# Side-chain replacements in a minibinder against an AA9 monooxygenase

A phenylalanine on a loop of the target, two positions from an arginine, was the landmark of this binding site. The target was an AA9 family lytic polysaccharide monooxygenase from Sordariomyceta, and the binder was a helical miniprotein of 67 residues. All structures and binding outcomes here were predicted by a model, not measured.

Target sequence: MDSYTKVRSSHSSLLNGGSPSVDEFNTCTRVPPSNSPVTTVTSGDIRCNVGGSKGVTGICAAPAGGNMTVEMHAQPGDRSFSNQAIEGNHFGPVIVYMSKVTDATTDPGSGSWLKADEEGYNSTTKKWGTDTLNSNCGHRSFTIPASISPGAYLSAGGAQLYMSCYQVNITGGGAASPAGVSFPGAYNATDPGILIDIYKPIIDYVIPGPAVFAE

Starting binder: MSAETFLDKLQGLVNNIEYYSKEEAEANLKDFQKKFKEMAEAGELTDEQKKRAMELMEKVKELIKKM

Predicted starting complex, target first:
């Protein structure tokens, strides 16, 4: 997103239906060190943000076929619906990936990633995924594929280049082990969905990366 | 903030309220009530939009009572 100004989305949390009030420092979230965007799509930072190869101790449980909600904030502790979750004139897609791992608390994100959810640009409404995210105070809910195999996962989600990773244990599910993509590798710095002038008319925005996994 | 954005955010609070503490939900409701009054006094809401906003804020109040 070459049109992003210096957005400061300093914290992300993964919410699963249940008790509210997620503290970004004591959950399953690998919290990025700042609200700055990832600047290099060809480095390992594109997985889990800067410093995100280092895990945390928390694990969030979620059932396959259930919903998960990514929560993003521009500033630490600001969960007010009257404020923007992505501040300024920052526009882009919101994307969620998932990667099956052996141990969600230690895996660096170097395995295979399936795309679980996305929202790009609607040329009719002129709304981006980040606009929808802001209308929901940083929340993006998606359905965990019902057919995927249970066990430890990393989930990477949020506004493009502002993602965080979440350490998840998926329960239930089936036997699906879909092919995915690698990060780095799947994105190119000159990808038209990454390098784009949002101030010119956009007719057909193509979201970077693979299609959302179809069950 | 436009009337459309205000209503979208208020609907967002309804849809996401279970992820907040009672105290956080109450604080958000107060902010929306204040903004609603300001927008209504400024003539920024149609009668239909005022009705929708009041319905959503009443829904938030009901949800908070159950927390």
């Amino acid at each position: 997103m070459d049109s992003y100004t210096k957005v400061r989305s300093s914290h992300s949390s993964l919410l699963n239906g249940g008790s509210p009030s997620v503290d970004e420092f004591n959950t399953c979230t690998r919290v990025p060190p700042s609200n700055s965007p990832v600047t290099t799509v060809t480095s390992g930072d594109i997985r889990c943000n800067v410093g995100g190869s280092k895990g945390v101790t928390g694990i969030c449980a979620a059932p396959a076929g259930g919903n998960m909600t990514v929560e993003m904030h521009a500033q630490p502790g600001d969960r007010s619906f009257s404020n923007q979750a992505i501040e300024g004139n920052h526009f882009g897609p919101v994307i969620v990936y998932m990667s099956k791992v052996t141990d969600a608390t230690t895996d660096p994100g170097s395995g295979s990633w399936l795309k679980a959810d996305e929202e790009g640009y609607n040329s009719t409404t002129k709304k981006w995924g980040t606009d929808t995210l802001n209308s929901n105070c940083g929340h993006r809910s998606f359905t965990i594929p019902a057919s995927i195999s249970p066990g430890a996962y990393l989930s990477a989600g949020g506004a493009q280049l502002y993602m965080s990773c979440y350490q998840v244990n998926i329960t239930g599910g089936g036997a699906a082990s879909p092919a995915g993509v690698s990060f780095p590798g799947a994105y190119n710095a000159t990808d038209p969905g990454i390098l784009i002038d949002i101030y010119k008319p956009i007719i057909d925005y193509v979201i970077p990366g693979p299609a959302v996994f179809a069950e | 903030m436009s009337a459309e954005t205000f209503l979208d955010k208020l609907q967002g609070l309804v849809n996401n309220i279970e992820y907040y503490s009672k105290e956080e939900a109450e604080a958000n409701l107060k902010d929306f009530q204040k903004k609603f009054k300001e927008m209504a006094e400024a003539g920024e809401l149609t009668d239909e939009q005022k009705k929708r906003a009041m319905e959503l804020m009443e829904k938030v109040k009901e949800l908070i009572k159950k927390m």

In the starting model, binder residues L13, Y20 and F32 gathered around that phenylalanine, target F81, while binder K9 and N28 hydrogen-bonded to its backbone. Binder E24 formed a salt bridge with target R79, and binder N16 and Y20 rested against target H139 on a nearby strand.

## Trial 1: Y20F

Carrying Y20F, the binder was predicted to bind better than the starting design, and the replacement was kept. In the loop after binder helix 1, Y20 had lain against target R79, F81 and H139. Phenylalanine retained these neighbors and added target C137, suggesting that a ring without a hydroxyl settled more comfortably here. The pose also shifted: binder N28 gained a hydrogen bond to the backbone of target R79, while binder L13 lost contact with target F81.

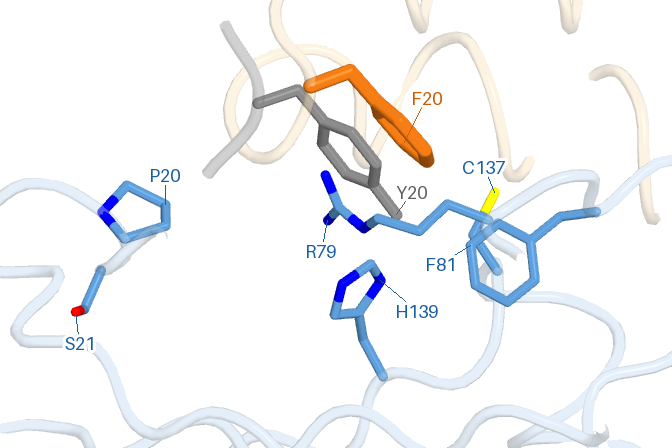
Y20F, with the old side chain in gray, the new one in orange, and target residues including R79, F81, C137 and H139 in blue. Each close-up shows one of several predicted models, with close polar atoms joined by dashes; the discussion ignores those that don't recur across predictions.

## Trial 2: N16S and D31S

Of the best design so far and the N16S/D31S variant, the better predicted binder was the former, so both replacements were dropped. On helix 1, N16 had hydrogen-bonded to target N136 and H139 and touched C137; the shorter serine only grazed F81, N136 and H139. Position 31, on helix 2, was marginal before and after. Lost contact at position 16 was the likelier cause, although neither replacement was tested alone.

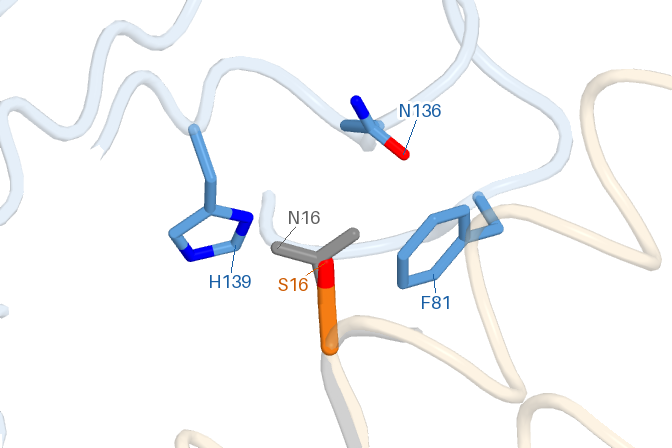
N16S near target F81, N136 and H139, with the old binder laid onto the new pose.

## Trial 3: K9R

The K9R variant's predicted affinity increased, and it became the best design so far. On helix 1, arginine preserved lysine's hydrogen bonds to the backbone of target S82 and N83 and extended its contact to Q84. Binder D8 also gained a hydrogen bond to target S135. The longer side chain may have helped by covering more of the target loop.

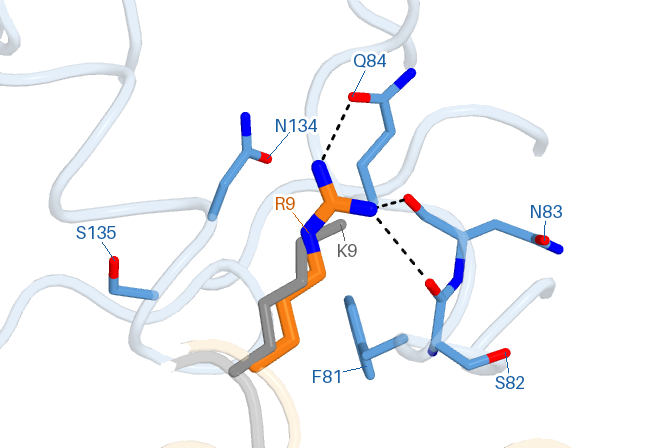
K9R beside target F81, S82, N83 and Q84.

## Trial 4: M1I and L13F

With M1I and L13F, the binder was expected to bind worse than the best design so far, and neither was retained. The terminal residue only brushed target S82 in either form. On helix 1, F13 met target C137 just as leucine had, so the added bulk found no new partner. Binder D8 lost its packing against target S135, but the contacts otherwise explained little.

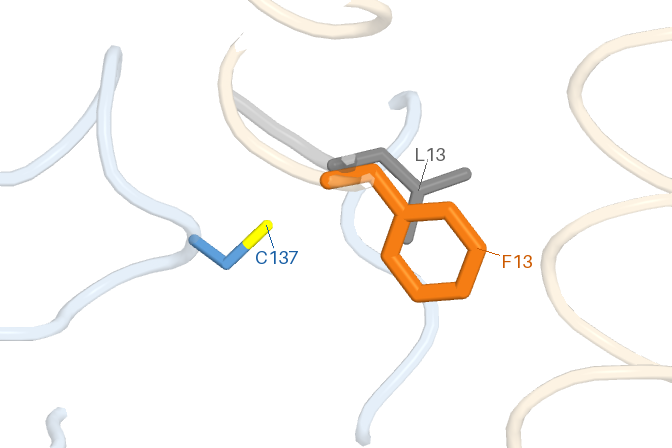
L13F next to target C137.

## Trial 5: R9K and L13M

Between the R9K/L13M variant and the best design so far, the predictions favored the existing design, which stayed. Lysine lost arginine's hydrogen bonds to the backbone of target S82 and N83, and methionine made only glancing contact with target C137. Binder N16 also slipped off C137. Helix 1 appeared to have loosened, although the effect could not be assigned to either replacement.

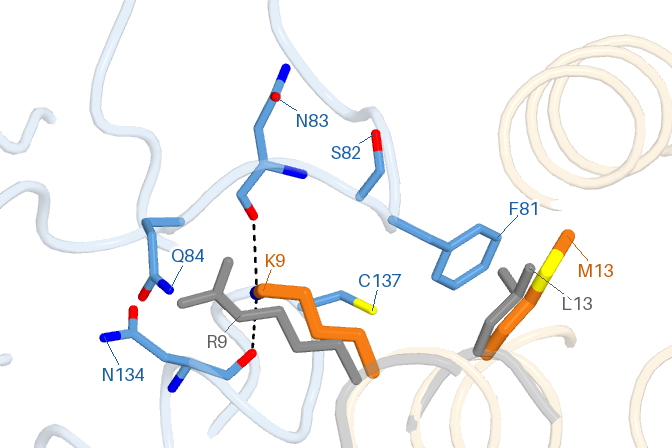
R9K and L13M with target S82, N83, Q84 and C137.

## Trial 6: D8E and F32L

Modelled affinity fell sharply for the D8E/F32L variant, which was set aside. On helix 1, the longer glutamate lost aspartate's hydrogen bond to target S135. On helix 2, leucine still met target F81 but no longer reached S82. Binder F20 also lost contact with F81. Either the altered reach of the acid or the missing aromatic ring could have unsettled the interface.

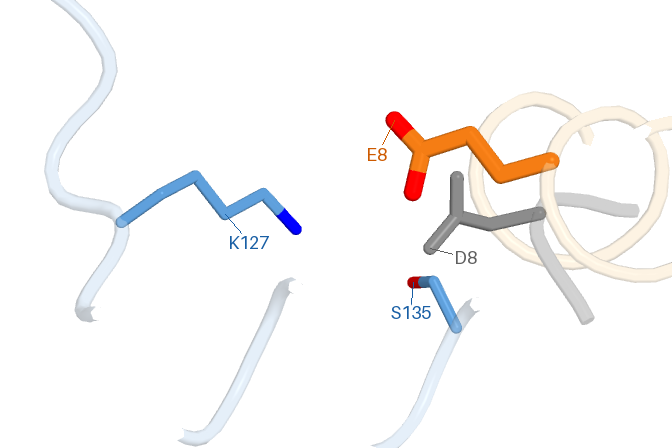
D8E near target K127 and S135.

## Trial 7: Y19F

Carrying Y19F, the binder was predicted to bind much like the best design so far, so tyrosine stayed. At the end of helix 1, removing the hydroxyl removed a hydrogen bond to target T69. The ring still lay against target T69 and H139, exchanged P20 for L15 and G18, and the backbone hydrogen bond to target R79 survived. The hydroxyl therefore seemed dispensable.

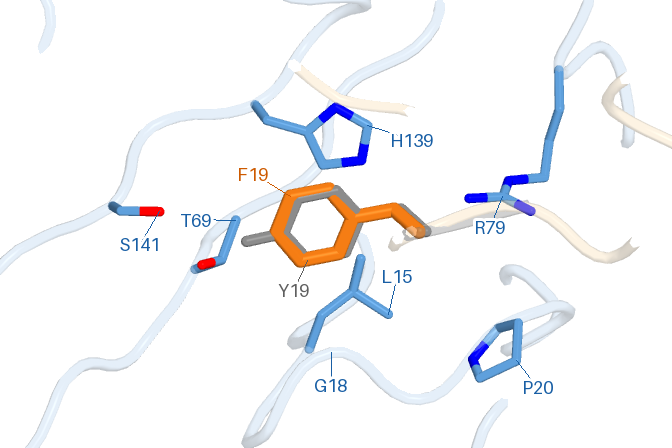
Y19F among target L15, G18, P20, T69, R79 and H139.

## Trial 8: R9K, Y19L and F20Y

Of the R9K/Y19L/F20Y variant and the best design so far, the latter was by far the better computed binder and was retained. Lysine bonded to the backbone of target F81, N83 and N134, and L19 stayed against target T69 and H139 without the hydrogen bond to T69. Y20 gained a bond to the backbone of target R79 but left F81 and C137. That agreed with the preference for phenylalanine in trial 1, though the other replacements may have contributed.

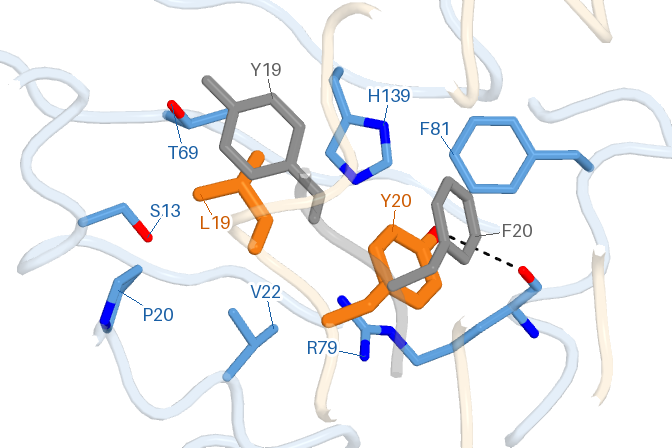
Y19L and F20Y with target T69, R79, F81 and H139.

## Trial 9: N16V and E18D

The N16V/E18D variant's predicted affinity rose, and both helix 1 replacements were carried forward. Valine gave up asparagine's hydrogen bonds but nestled against target F81, N136 and H139, while D18 only skimmed target G18, S19 and P20. Binder E4 and D8 gained salt bridges with target K127, as D8 released S135. Together with the serine variant, this suggested that filling the space at position 16 mattered more than polarity, although neither trial isolated that position.

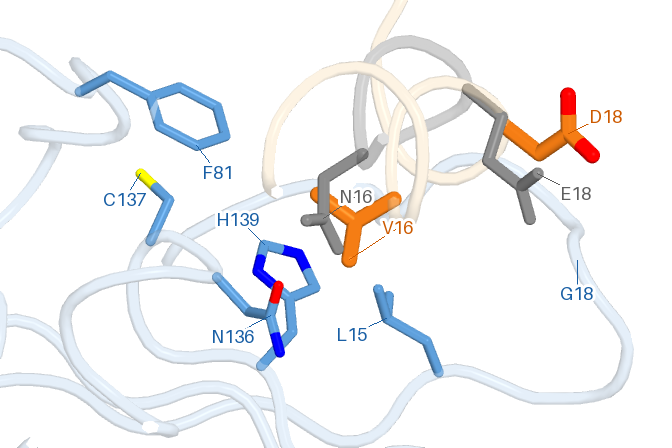
N16V and E18D with target G18, F81, N136 and H139.

## Trial 10: F20R

With F20R, the binder was modelled as binding far worse than the best design so far, and phenylalanine stayed. Arginine hydrogen-bonded to the backbone of target R79 but abandoned F81, C137 and H139, and brought its positive charge close to that of R79. The salt bridges to target K127 also disappeared. Repulsion and lost nonpolar contact probably outweighed the new bond.

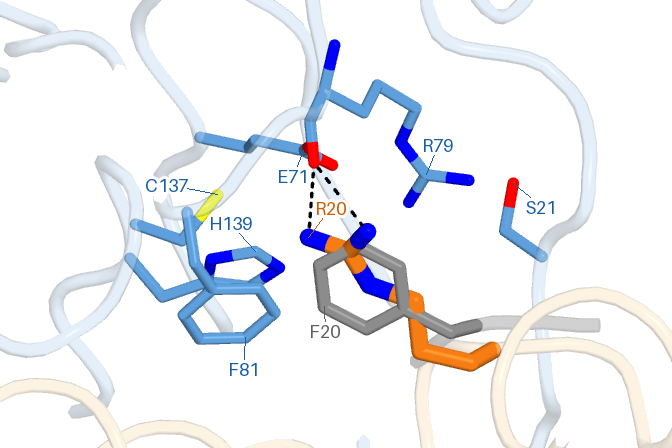
F20R beside target R79, F81, C137 and H139.

## Trial 11: R9K, Y19F and S21T

Between the best design so far and the R9K/Y19F/S21T variant, the better predicted binder was the variant, and all three replacements were kept. Lysine retained the bond to the backbone of target F81 and added one to Q84. F19 stayed against target T69 and H139 and kept its backbone bond to R79, while loop position 21 had no stable target contact in either form. No single replacement could be credited. Since arginine had beaten lysine earlier, the preference at position 9 apparently depended on the surrounding sequence.

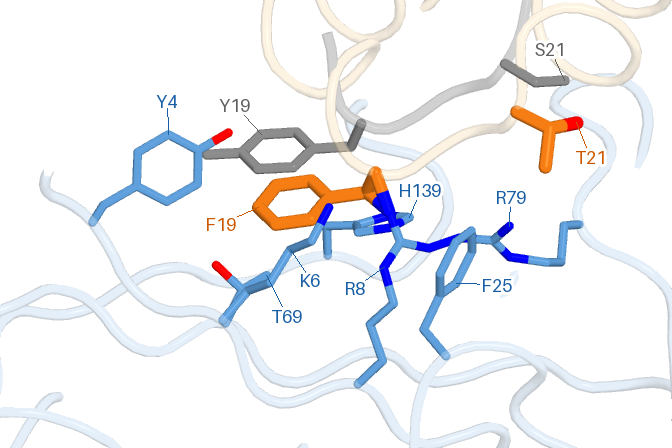
Y19F and S21T with target residues including T69, R79 and H139.

## Trial 12: G12E, F19Y and E24D

The G12E/F19Y/E24D variant's computed affinity dropped steeply, and it was discarded. On helix 1, glutamate reached target F81, C137 and H139 from a position where glycine had made almost no contact. The pose shifted, and Y19 left target T69 and H139 for target L15, N16 and P20. On helix 2, the shorter D24 lost the salt bridge to target R79. Crowding at position 12 and the broken charge pair were both plausible causes.

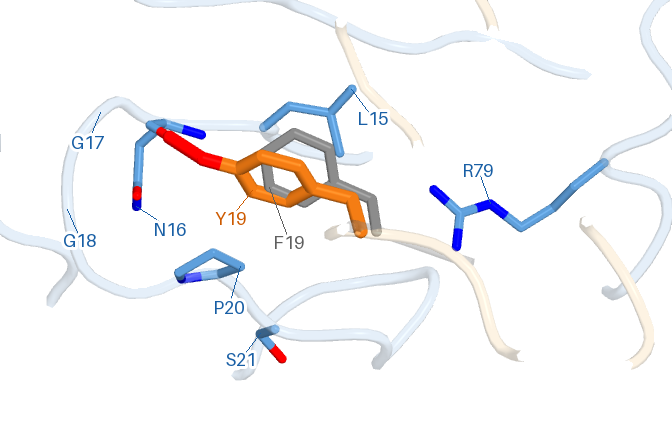
F19Y near target L15, N16, P20 and R79, with the old binder laid onto the new pose.

## Trial 13: K51A

Carrying K51A, the binder was expected to bind about as well as the best design so far, which remained unchanged. Neither side chain at this helix 3 position engaged the target consistently, which probably explained the indifference.

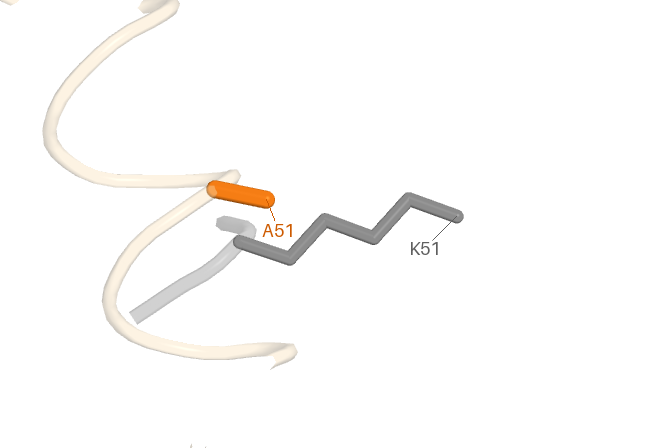
K51A, with no target residue close enough to be drawn.

## Trial 14: K65E

Of the K65E variant and the best design so far, neither was clearly the better predicted binder, and lysine was retained. This helix 3 position lacked lasting target contact before and after, so the reversed charge was presumably too remote to matter.

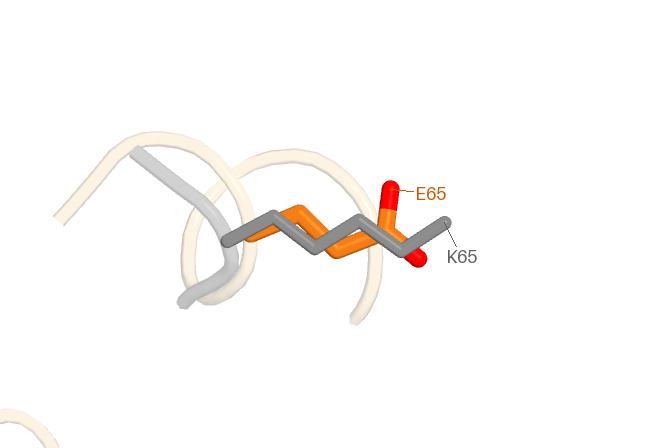
K65E, with no target residue near enough to show.

## Trial 15: E24Y

The E24Y variant's predicted affinity decreased greatly, and glutamate was kept. Tyrosine lay against target R79 and hydrogen-bonded to the backbone of R79 and S80, but could not form the salt bridge. Binder F20 also lost contact with target C137 and H139. Neutral hydrogen bonds seemed a poor exchange for the charge pair and the neighboring packing.

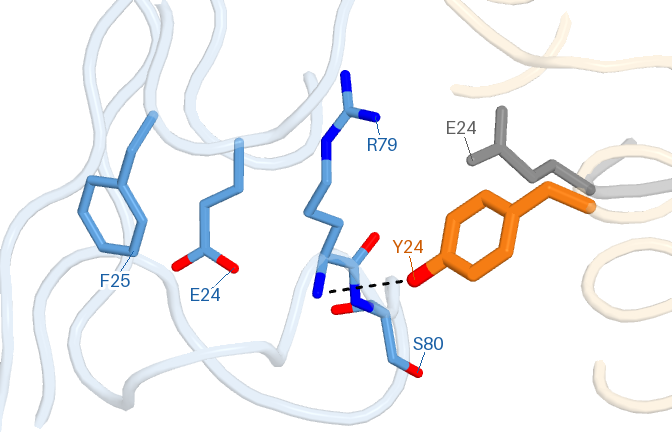
E24Y beside target R79 and S80.

## The final design

The best design overall came from trial 11. It carried N16V, E18D, Y19F, Y20F and S21T, with position 9 back at lysine. It was predicted to bind far better than the start, and its interface was modelled with confidence.

Final binder: MSAETFLDKLQGLVNVIDFFTKEEAEANLKDFQKKFKEMAEAGELTDEQKKRAMELMEKVKELIKKM

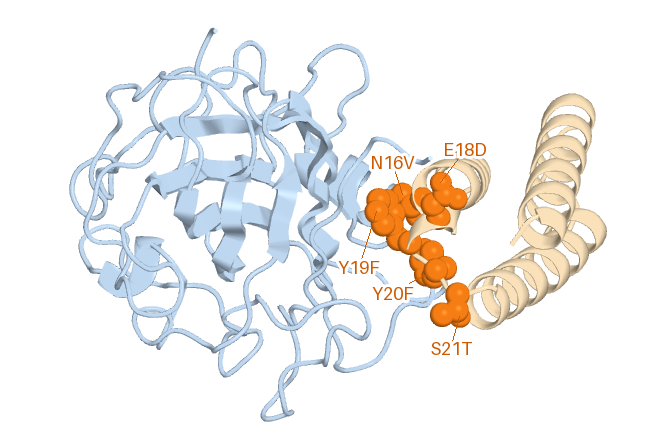
The final complex, with the target in pale blue, the binder in pale orange, and side chains that differ from the start as orange spheres.

## What the target favored

The predictions favored nonpolar cover over target F81 and H139. Binder L13, V16, F20 and F32 surrounded F81, while V16, F19 and F20 met H139. The clearest preference was at binder position 20, where phenylalanine beat both tyrosine and arginine. Position 19 accepted phenylalanine or tyrosine, and the support for valine at 16 and phenylalanine at 32 came only from combined replacements.

Around this core, the models favored glutamate at binder position 24, long enough to pair with target R79, and a long, positive hydrogen-bond donor at position 9 facing the backbone of the F81 loop. Binder E4, N15, N28 and D31 completed the polar rim at target K127, N136, F81 and S82, respectively.

The predictions argued against a positive charge at binder position 20 and against losing the salt bridge at 24. Less certainly, they disfavored glutamate at 12, serine at 16, and phenylalanine or methionine at 13. New hydrogen bonds did not rescue variants that lost core packing, and the replacements tried on helix 3 made little predicted difference.